Researcher: The target is a tetratricopeptide repeat protein from Bacteroidota: MTVEEFLNTLQLEHPPDHFPPLLRALWYEKKGDWNTAHRLVQTIHTPRACRIHAYLHRRNGDNENAAYWYQKARQPYPSVDPEKEWEILLAKLL

The starting nanobody, numbered sequentially along its chain, is: DVQLQESGGGSVQAGGSLTLSCTASGLTFGKYIMGWYRQAPGKERELIATILTATYKWYKDSVQGRFIITRDNTGDNTKSTVTLQMNRLKPEDTAVYYCNTYNLDTDKETWGQGTRVTVSS

Predicted complex (target, then binder):
Amino acid sequence: MTVEEFLNTLQLEHPPDHFPPLLRALWYEKKGDWNTAHRLVQTIHTPRACRIHAYLHRRNGDNENAAYWYQKARQPYPSVDPEKEWEILLAKLL
Amino acid sequence: DVQLQESGGGSVQAGGSLTLSCTASGLTFGKYIMGWYRQAPGKERELIATILTATYKWYKDSVQGRFIITRDNTGDNTKSTVTLQMNRLKPEDTAVYYCNTYNLDTDKETWGQGTRVTVSS
């Protein structure tokens, strides 16, 4: 799936059924549904899932929880802005 | 290594327009996020615009609707030119403007040297 194809799905009320959980989490966060995004990632403990989990806490202003999950992901706390981080995370998933 | 060359800064009266240009050279295969930051006197550098694809762009609220970012990769695939069209400029837009690239494969950032924009009332 291309970035453009993903972006077109943001016009829908719900993400396509075939989206994997991490892609669905980025979709919901972009639509403003933080709680659904968090629920999708909180039980997945792969490094990629932990990085997205950290990003969600960062967006919510919870920097201590964000730092914890970045550490679990073996990633430094990002210096890039959260808006740019979303673009990075999306591009890496696709 | 990626090299960035910025141009287009200068002085303009409030309400005027300027176009900034940034040419990135030495690009390798892969995707790059390109963007513009600015740093006003006495303030921290802030992200004001990114361009991920021809159709996906992000703008900071303070510039949304006045600034337009575009990117052109035509011709040489090791180069990319990004422009920032700045319209309806305000004194608070006075800053040094920096071009930035983010390599999605390596997570490496490269910064331009900056171009000064002064907007007088």
């Amino acid at each position: 799936m291309t970035v453009e194809e993903f972006l077109n799905t943001l016009q829908l009320e719900h993400p396509p059924d075939h989206f994997p959980p991490l892609l669905r989490a980025l979709w919901y966060e972009k639509k403003g549904d933080w709680n659904t995004a968090h629920r999708l990632v909180q039980t997945i403990h792969t490094p990629r899932a932990c990085r997205i989990h950290a990003y969600l806490h960062r967006r919510n202003g919870d920097n201590e929880n964000a730092a914890y999950w970045y550490q679990k992901a073996r990633q430094p706390y990002p210096s890039v802005d959260p808006e740019k981080e979303w673009e990075i995370l999306l591009a890496k998933l696709l | 290594d990626v090299q960035l060359q910025e141009s287009g800064g200068g002085s303009v009266q409030a309400g005027g327009s300027l176009t900034l240009s940034c040419t990135a050279s030495g690009l390798t295969f892969g995707k790059y996020i390109m963007g513009w930051y600015r740093q006003a006197p006495g303030k921290e550098r802030e992200l004001i615009a990114t361009i991920l694809t021809a159709t996906y762009k992000w703008y900071k609220d303070s510039v949304q609707g006045r600034f337009i970012i575009t990117r052109d990769n035509t011709g040489d695939n090791t180069k990319s030119t990004v422009t920032l069209q700045m319209n309806r400029l305000k004194p608070e837009d006075t800053a040094v403007y920096y071009c930035n690239t983010y390599n999605l494969d390596t997570d490496k950032e490269t910064w331009g040297q900056g171009t000064r924009v002064t907007v007088s009332s």

The structures and binding effects are computed estimates, with no experimental test behind them.

What does Ile33Thr + Leu52Pro do? Binder Ile33 in CDR1 rests against target Glu87 and Ile88, and Leu52 in CDR2 against target Val3 and Glu87.

Modeller: Predicted affinity decreases sharply, and the starting design remains the running best. No reliable binding arrangement emerges. Threonine offers less nonpolar surface and proline may distort the loop, but this design cannot separate their effects.

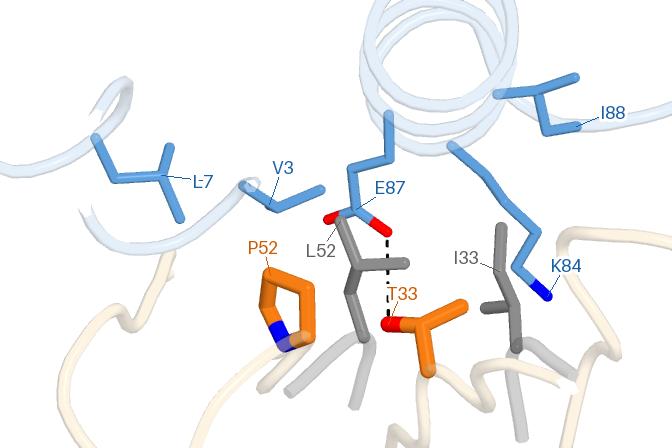
Ile33Thr + Leu52Pro near target Val3, Glu87 and Ile88, with old side chains gray, new ones orange and target residues blue. Here and below, any dashes link polar atoms that lie close in one sampled model; the discussion ignores those that don't recur across predictions.

Researcher: And Lys31Arg in CDR1, where the lysine has no consistent contact with the target?

Modeller: That swap is computed to be favorable and joins the running best. Arg31 hydrogen-bonds to the backbone of target Ala91. Its longer reach and broad guanidinium group probably allow a contact that lysine cannot hold.

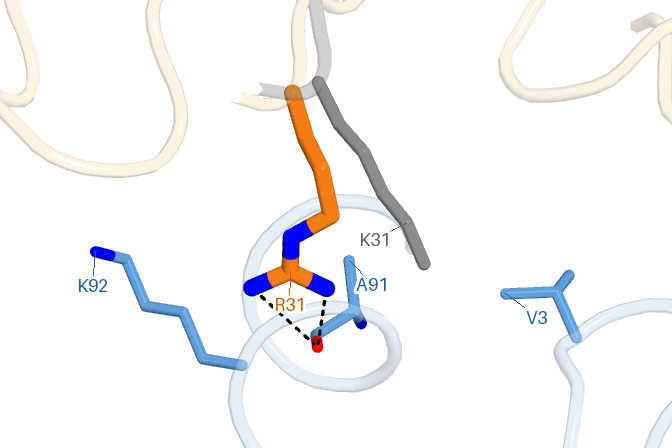
Lys31Arg with target Val3, Ala91 and Lys92.

Researcher: Binder Trp58 in CDR2 lies against target Glu83. What about Trp58Arg?

Modeller: Predicted affinity increases, so Arg58 is carried forward. It keeps the Glu83 contact and adds a salt bridge to target Glu87, suggesting that this acidic patch suits a positive charge. Elsewhere, binder Tyr102 and Asp107 gain a hydrogen bond and a salt bridge, respectively, to target Arg51, while binder Tyr56 loses its hydrogen bond to target Lys30.

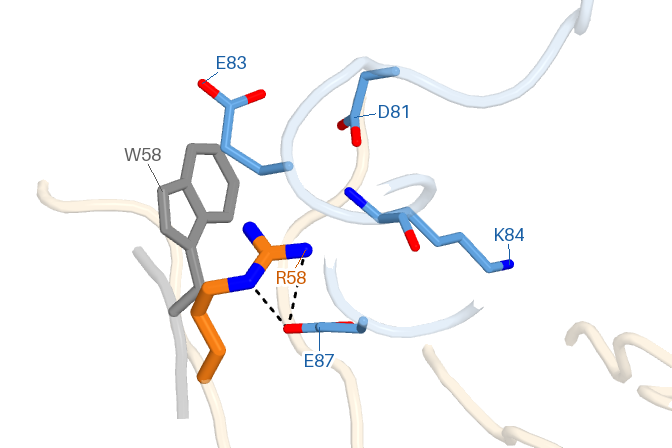
Trp58Arg with target Asp81, Glu83, Lys84 and Glu87.

Researcher: How does Thr53Met + Tyr56Leu fare in CDR2? Thr53 touches target Val3, while Tyr56 covers target Val3, Leu7 and Glu87 and hydrogen-bonds to Glu87.

Modeller: This design is much less likely to bind, by the model, and is set aside. Met53 only grazes Val3. Leu56 keeps the packing partners but cannot make the hydrogen bond, and binder Arg58 comes close to the like-charged target Lys30. Either swap could be responsible.

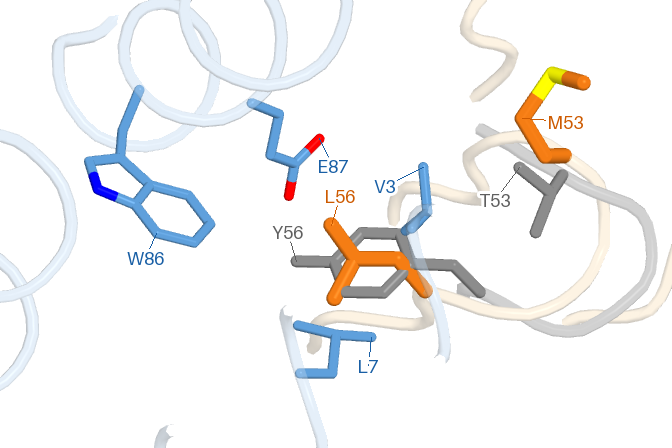
Thr53Met + Tyr56Leu with target Val3, Leu7, Trp86 and Glu87.

Researcher: What about Ile33Thr alone? In the running best, the isoleucine sits against target Ile88.

Modeller: It is computed to be unfavorable, so Ile33 stays. Thr33 gives up Ile88 and hydrogen-bonds to target Lys84, which loses its links to binder Tyr37, Asn100 and Glu109. A polar side chain seems a poor substitute beside the nonpolar Ile88.

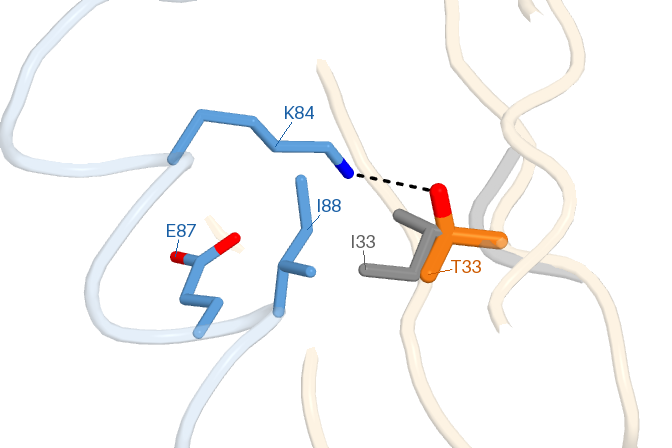
Ile33Thr with target Lys84, Glu87 and Ile88.

Researcher: Tyr56Gly removes the side chain that meets target Val3, Leu7 and Glu87. What follows?

Modeller: Predicted affinity decreases, and the tyrosine is retained. Gly56 hardly reaches Val3, and binder Leu52 and Thr53 lose that residue too. The ring probably both covers the target's nonpolar surface and supports the surrounding loop.

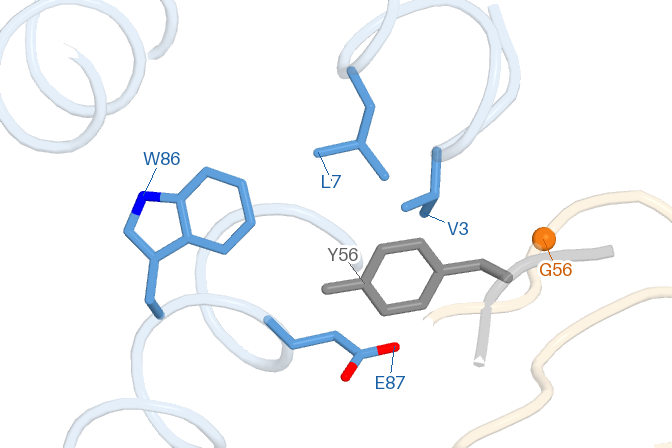
Tyr56Gly with target Val3, Leu7, Trp86 and Glu87.

Researcher: Take Tyr102Asp + Leu104Gln in CDR3. Tyr102 hydrogen-bonds to target Arg51 and lies against Val80, Lys84 and Ile88. Leu104 contacts target Ile88 and Ala91, and its backbone hydrogen-bonds to Lys92.

Modeller: The pair is computed to be strongly unfavorable and is dropped. The binder has no dependable placement on the target. Putting polar groups against the hydrophobic patch around Ile88 is a plausible cause, though each swap's share is unknown.

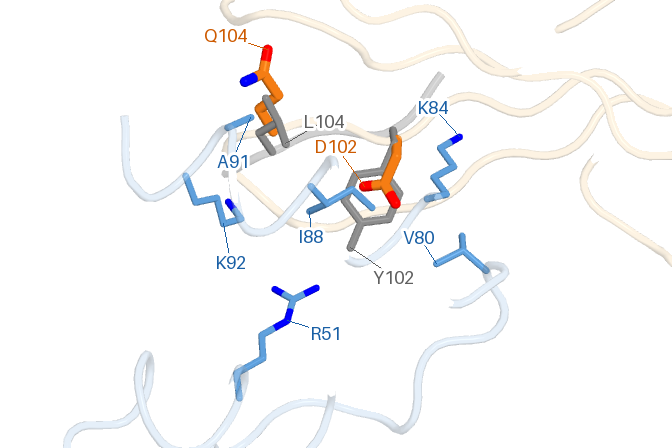
Tyr102Asp + Leu104Gln with target Arg51, Val80, Lys84, Ile88, Ala91 and Lys92.

Researcher: What happens with Thr53Ser + Ala54Glu in CDR2? Thr53 meets target Val3, and Ala54 has no regular partner.

Modeller: Predicted affinity is essentially unchanged, and so is the running best. Ser53 only brushes Val3, Glu54 finds no lasting contact, and binder Tyr56 picks up target Trp86. Small gains and losses may cancel.

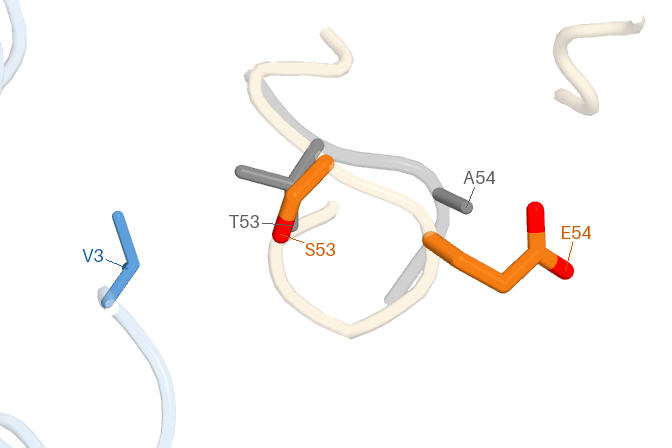
Thr53Ser + Ala54Glu near target Val3.

Researcher: Binder Glu109 in CDR3 has a salt bridge to target Lys84 and a hydrogen bond to target Ser79. What does Glu109Ile do?

Modeller: The design is about as likely to bind, by the model, and Glu109 stays. Ile109 just skims target Ser79 and Val80, and binder Tyr37 and Asn100 lose their hydrogen bonds to Lys84. These polar links may add little net strength, perhaps because water competes for them.

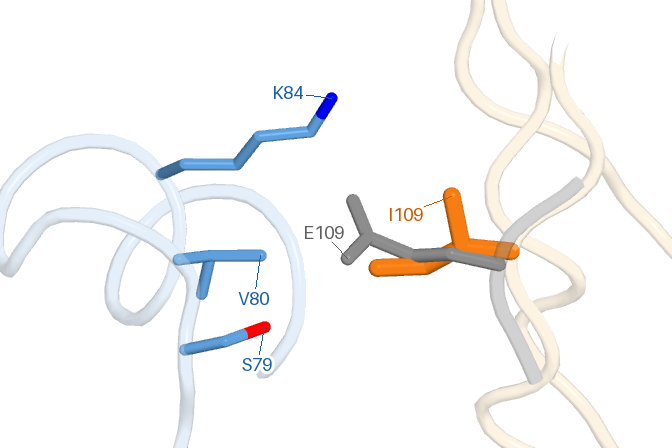
Glu109Ile with target Ser79, Val80 and Lys84.

Researcher: And Tyr102Phe? The tyrosine contacts target Val80, Lys84 and Ile88 and hydrogen-bonds to Arg51.

Modeller: Predicted affinity decreases, so the swap is not kept. Phe102 preserves the packing but lacks the bond to Arg51. Since only the hydroxyl is removed, that group appears to contribute.

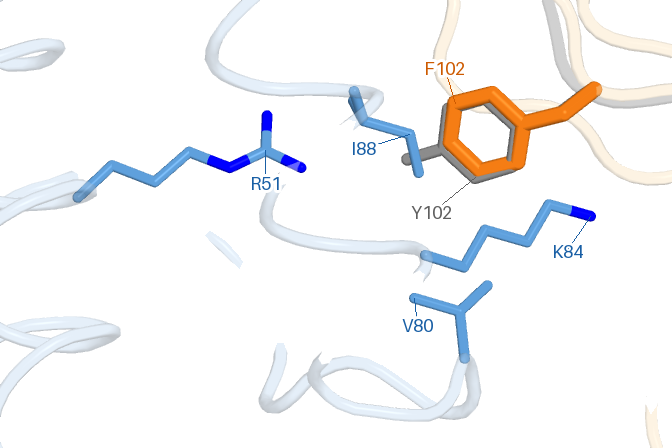
Tyr102Phe with target Arg51, Val80, Lys84 and Ile88.

Researcher: What about Tyr102Trp, a larger ring among those same partners?

Modeller: Here the model makes binding far less likely, and Tyr102 remains. Trp102 also reaches target Val80, Lys84 and Ile88 without bonding to Arg51. The contacts don't explain why it fares worse than phenylalanine, though its bulk may fit awkwardly.

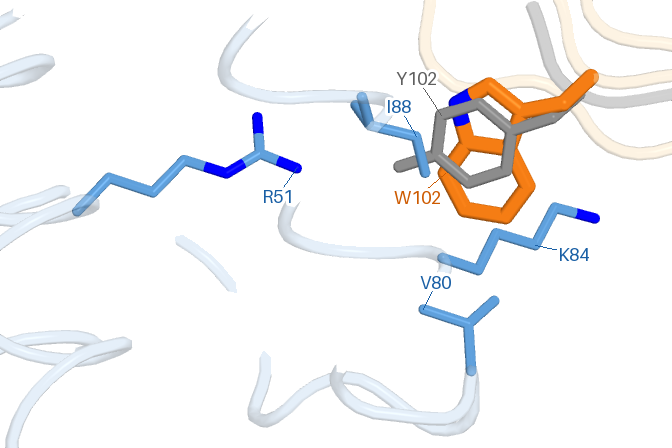
Tyr102Trp with target Arg51, Val80, Lys84 and Ile88.

Researcher: Binder Arg58 leans on target Glu83 and forms a salt bridge with Glu87. How does Arg58His compare?

Modeller: It brings a large decrease in predicted affinity and is discarded. His58 keeps Glu83 but loses the salt bridge, and binder Tyr102 lets go of target Arg51. Shorter and mostly uncharged, histidine probably cannot complement this acidic patch.

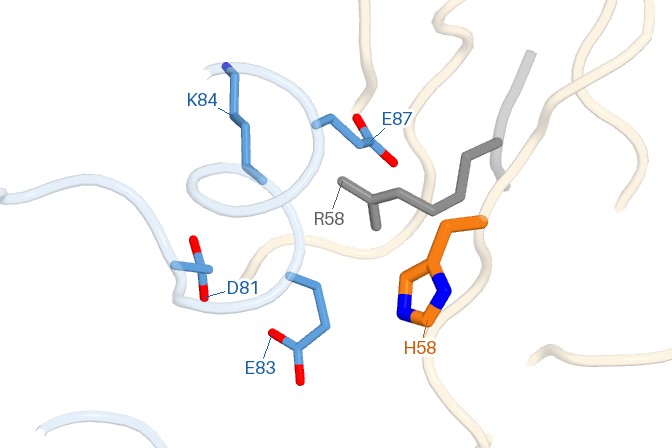
Arg58His with target Asp81, Glu83, Lys84 and Glu87.

Researcher: Consider Arg58Trp + Asp107Asn. Arg58 has those contacts with target Glu83 and Glu87, and Asp107 in CDR3 forms salt bridges with target Arg51 and Lys92.

Modeller: Together they are computed to be highly unfavorable, and neither is adopted. Trp58 retains only Glu83, while Asn107 makes just a hydrogen bond to Lys92. Lost charge pairing is the likely cost. Tryptophan already compares poorly with arginine at 58, so the effect of Asn107 itself is uncertain.

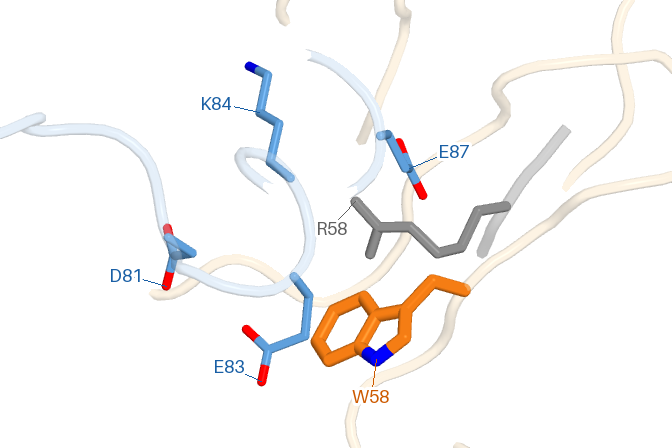
Arg58Trp with target Asp81, Glu83, Lys84 and Glu87.

Researcher: What comes of Gly30Asp + Thr53Ser? Gly30 in CDR1 has no stable target contact, and Thr53 touches target Val3.

Modeller: This design is more likely to bind, by the model, and becomes the running best. Ser53 holds on to Val3, Asp30 finds no steady partner, and binder Tyr56 trades target Val3 for Trp86. The contacts offer no clear explanation, and neither swap appears alone, so the credit goes to the pair.

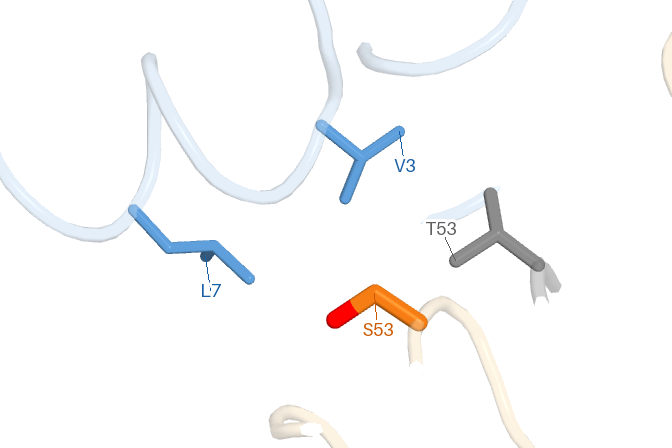
Thr53Ser with target Val3 and Leu7.

Researcher: Binder Asn100 in CDR3 hydrogen-bonds to target Lys84. What is the effect of Asn100Trp?

Modeller: Predicted affinity decreases steeply, so Asn100 stays. Trp100 settles against target Val80, the binder shifts, and its Leu52 loses target Val3 and Glu87. The large ring probably cannot fit without displacing contacts elsewhere.

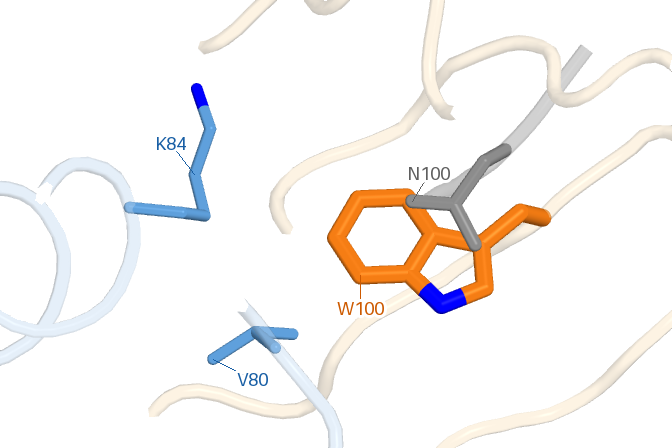
Asn100Trp with target Val80 and Lys84.

Researcher: And Tyr56Met? The tyrosine now lies against target Leu7, Trp86 and Glu87, with a hydrogen bond to Glu87.

Modeller: That is computed to be very unfavorable and is not carried forward. Met56 reaches target Val3, Leu7 and Glu87 but loses Trp86 and the hydrogen bond, while binder Leu52 and Ser53 lose their packing. As with glycine and leucine, the missing ring and hydroxyl may matter, though it is unclear why methionine costs more than glycine.

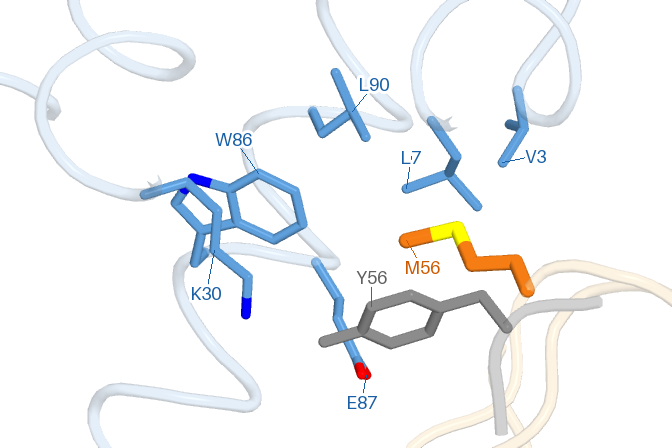
Tyr56Met with target Val3, Leu7, Lys30, Trp86, Glu87 and Leu90.

Researcher: Glu109Arg reverses the charge that pairs with target Lys84. What happens?

Modeller: The design is far less likely to bind, by the model, and Glu109 is kept. The binder moves, Arg109 forms a salt bridge with target Glu5, and binder Tyr37 and Asn100 release Lys84. Since neutral isoleucine is tolerated, repulsion from Lys84 is a likelier cause than losing the original bridge.

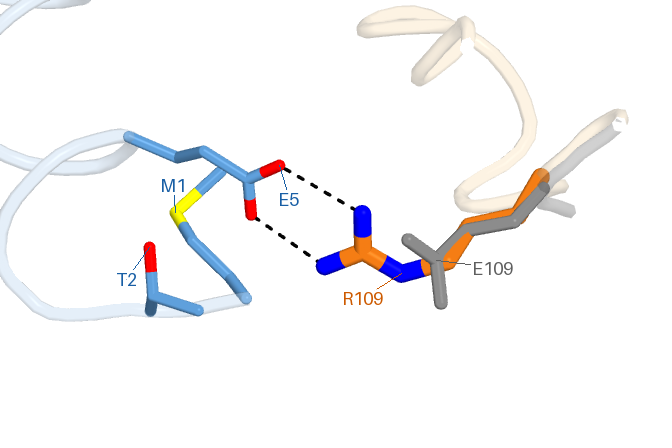
Glu109Arg, with the old binder laid onto the new pose, near target Met1, Thr2 and Glu5.

Researcher: Which design is best overall?

Modeller: The one carrying Gly30Asp + Lys31Arg + Thr53Ser + Trp58Arg. Its predicted affinity is far above the starting design's, and its interface is modelled with confidence. Its sequence is: DVQLQESGGGSVQAGGSLTLSCTASGLTFDRYIMGWYRQAPGKERELIATILSATYKRYKDSVQGRFIITRDNTGDNTKSTVTLQMNRLKPEDTAVYYCNTYNLDTDKETWGQGTRVTVSS

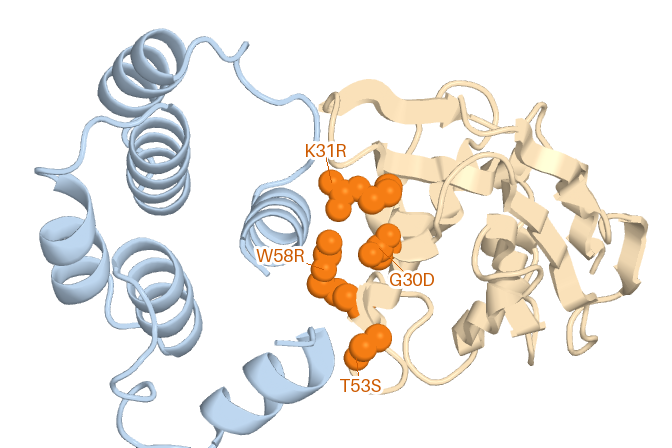
The whole final complex, with the target pale blue, the binder pale orange and side chains that differ from the start as orange spheres.

Researcher: So what does this target want from a binder?

Modeller: The predictions favor nonpolar packing flanked by matching charges. Binder Ile33, Tyr102 and Leu104 cover target Ile88, while Leu52 and Tyr56 cover the surface around target Val3, Leu7, Trp86 and Glu87. Tyrosine is preferred at both 56 and 102, probably for combining a ring with a hydroxyl.

Binder position 58 favors arginine, which in the final design bridges to target Asp81 and Glu87. Binder Asp107 complements target Arg51 and Lys92, though its contribution is not isolated. Arginine is also favored at binder position 31, and Asp30 with Ser53 as a pair. Neither Arg31's bond to target Ala91 nor Tyr102's to target Arg51 persists in the final model, so those explanations are tentative.

Near target Lys84, the predictions favor compact Asn100 and accept glutamate or isoleucine at binder position 109. They argue against a positive charge at 109, tryptophan at 100 or 102, and polar replacements for the side chains covering target Ile88.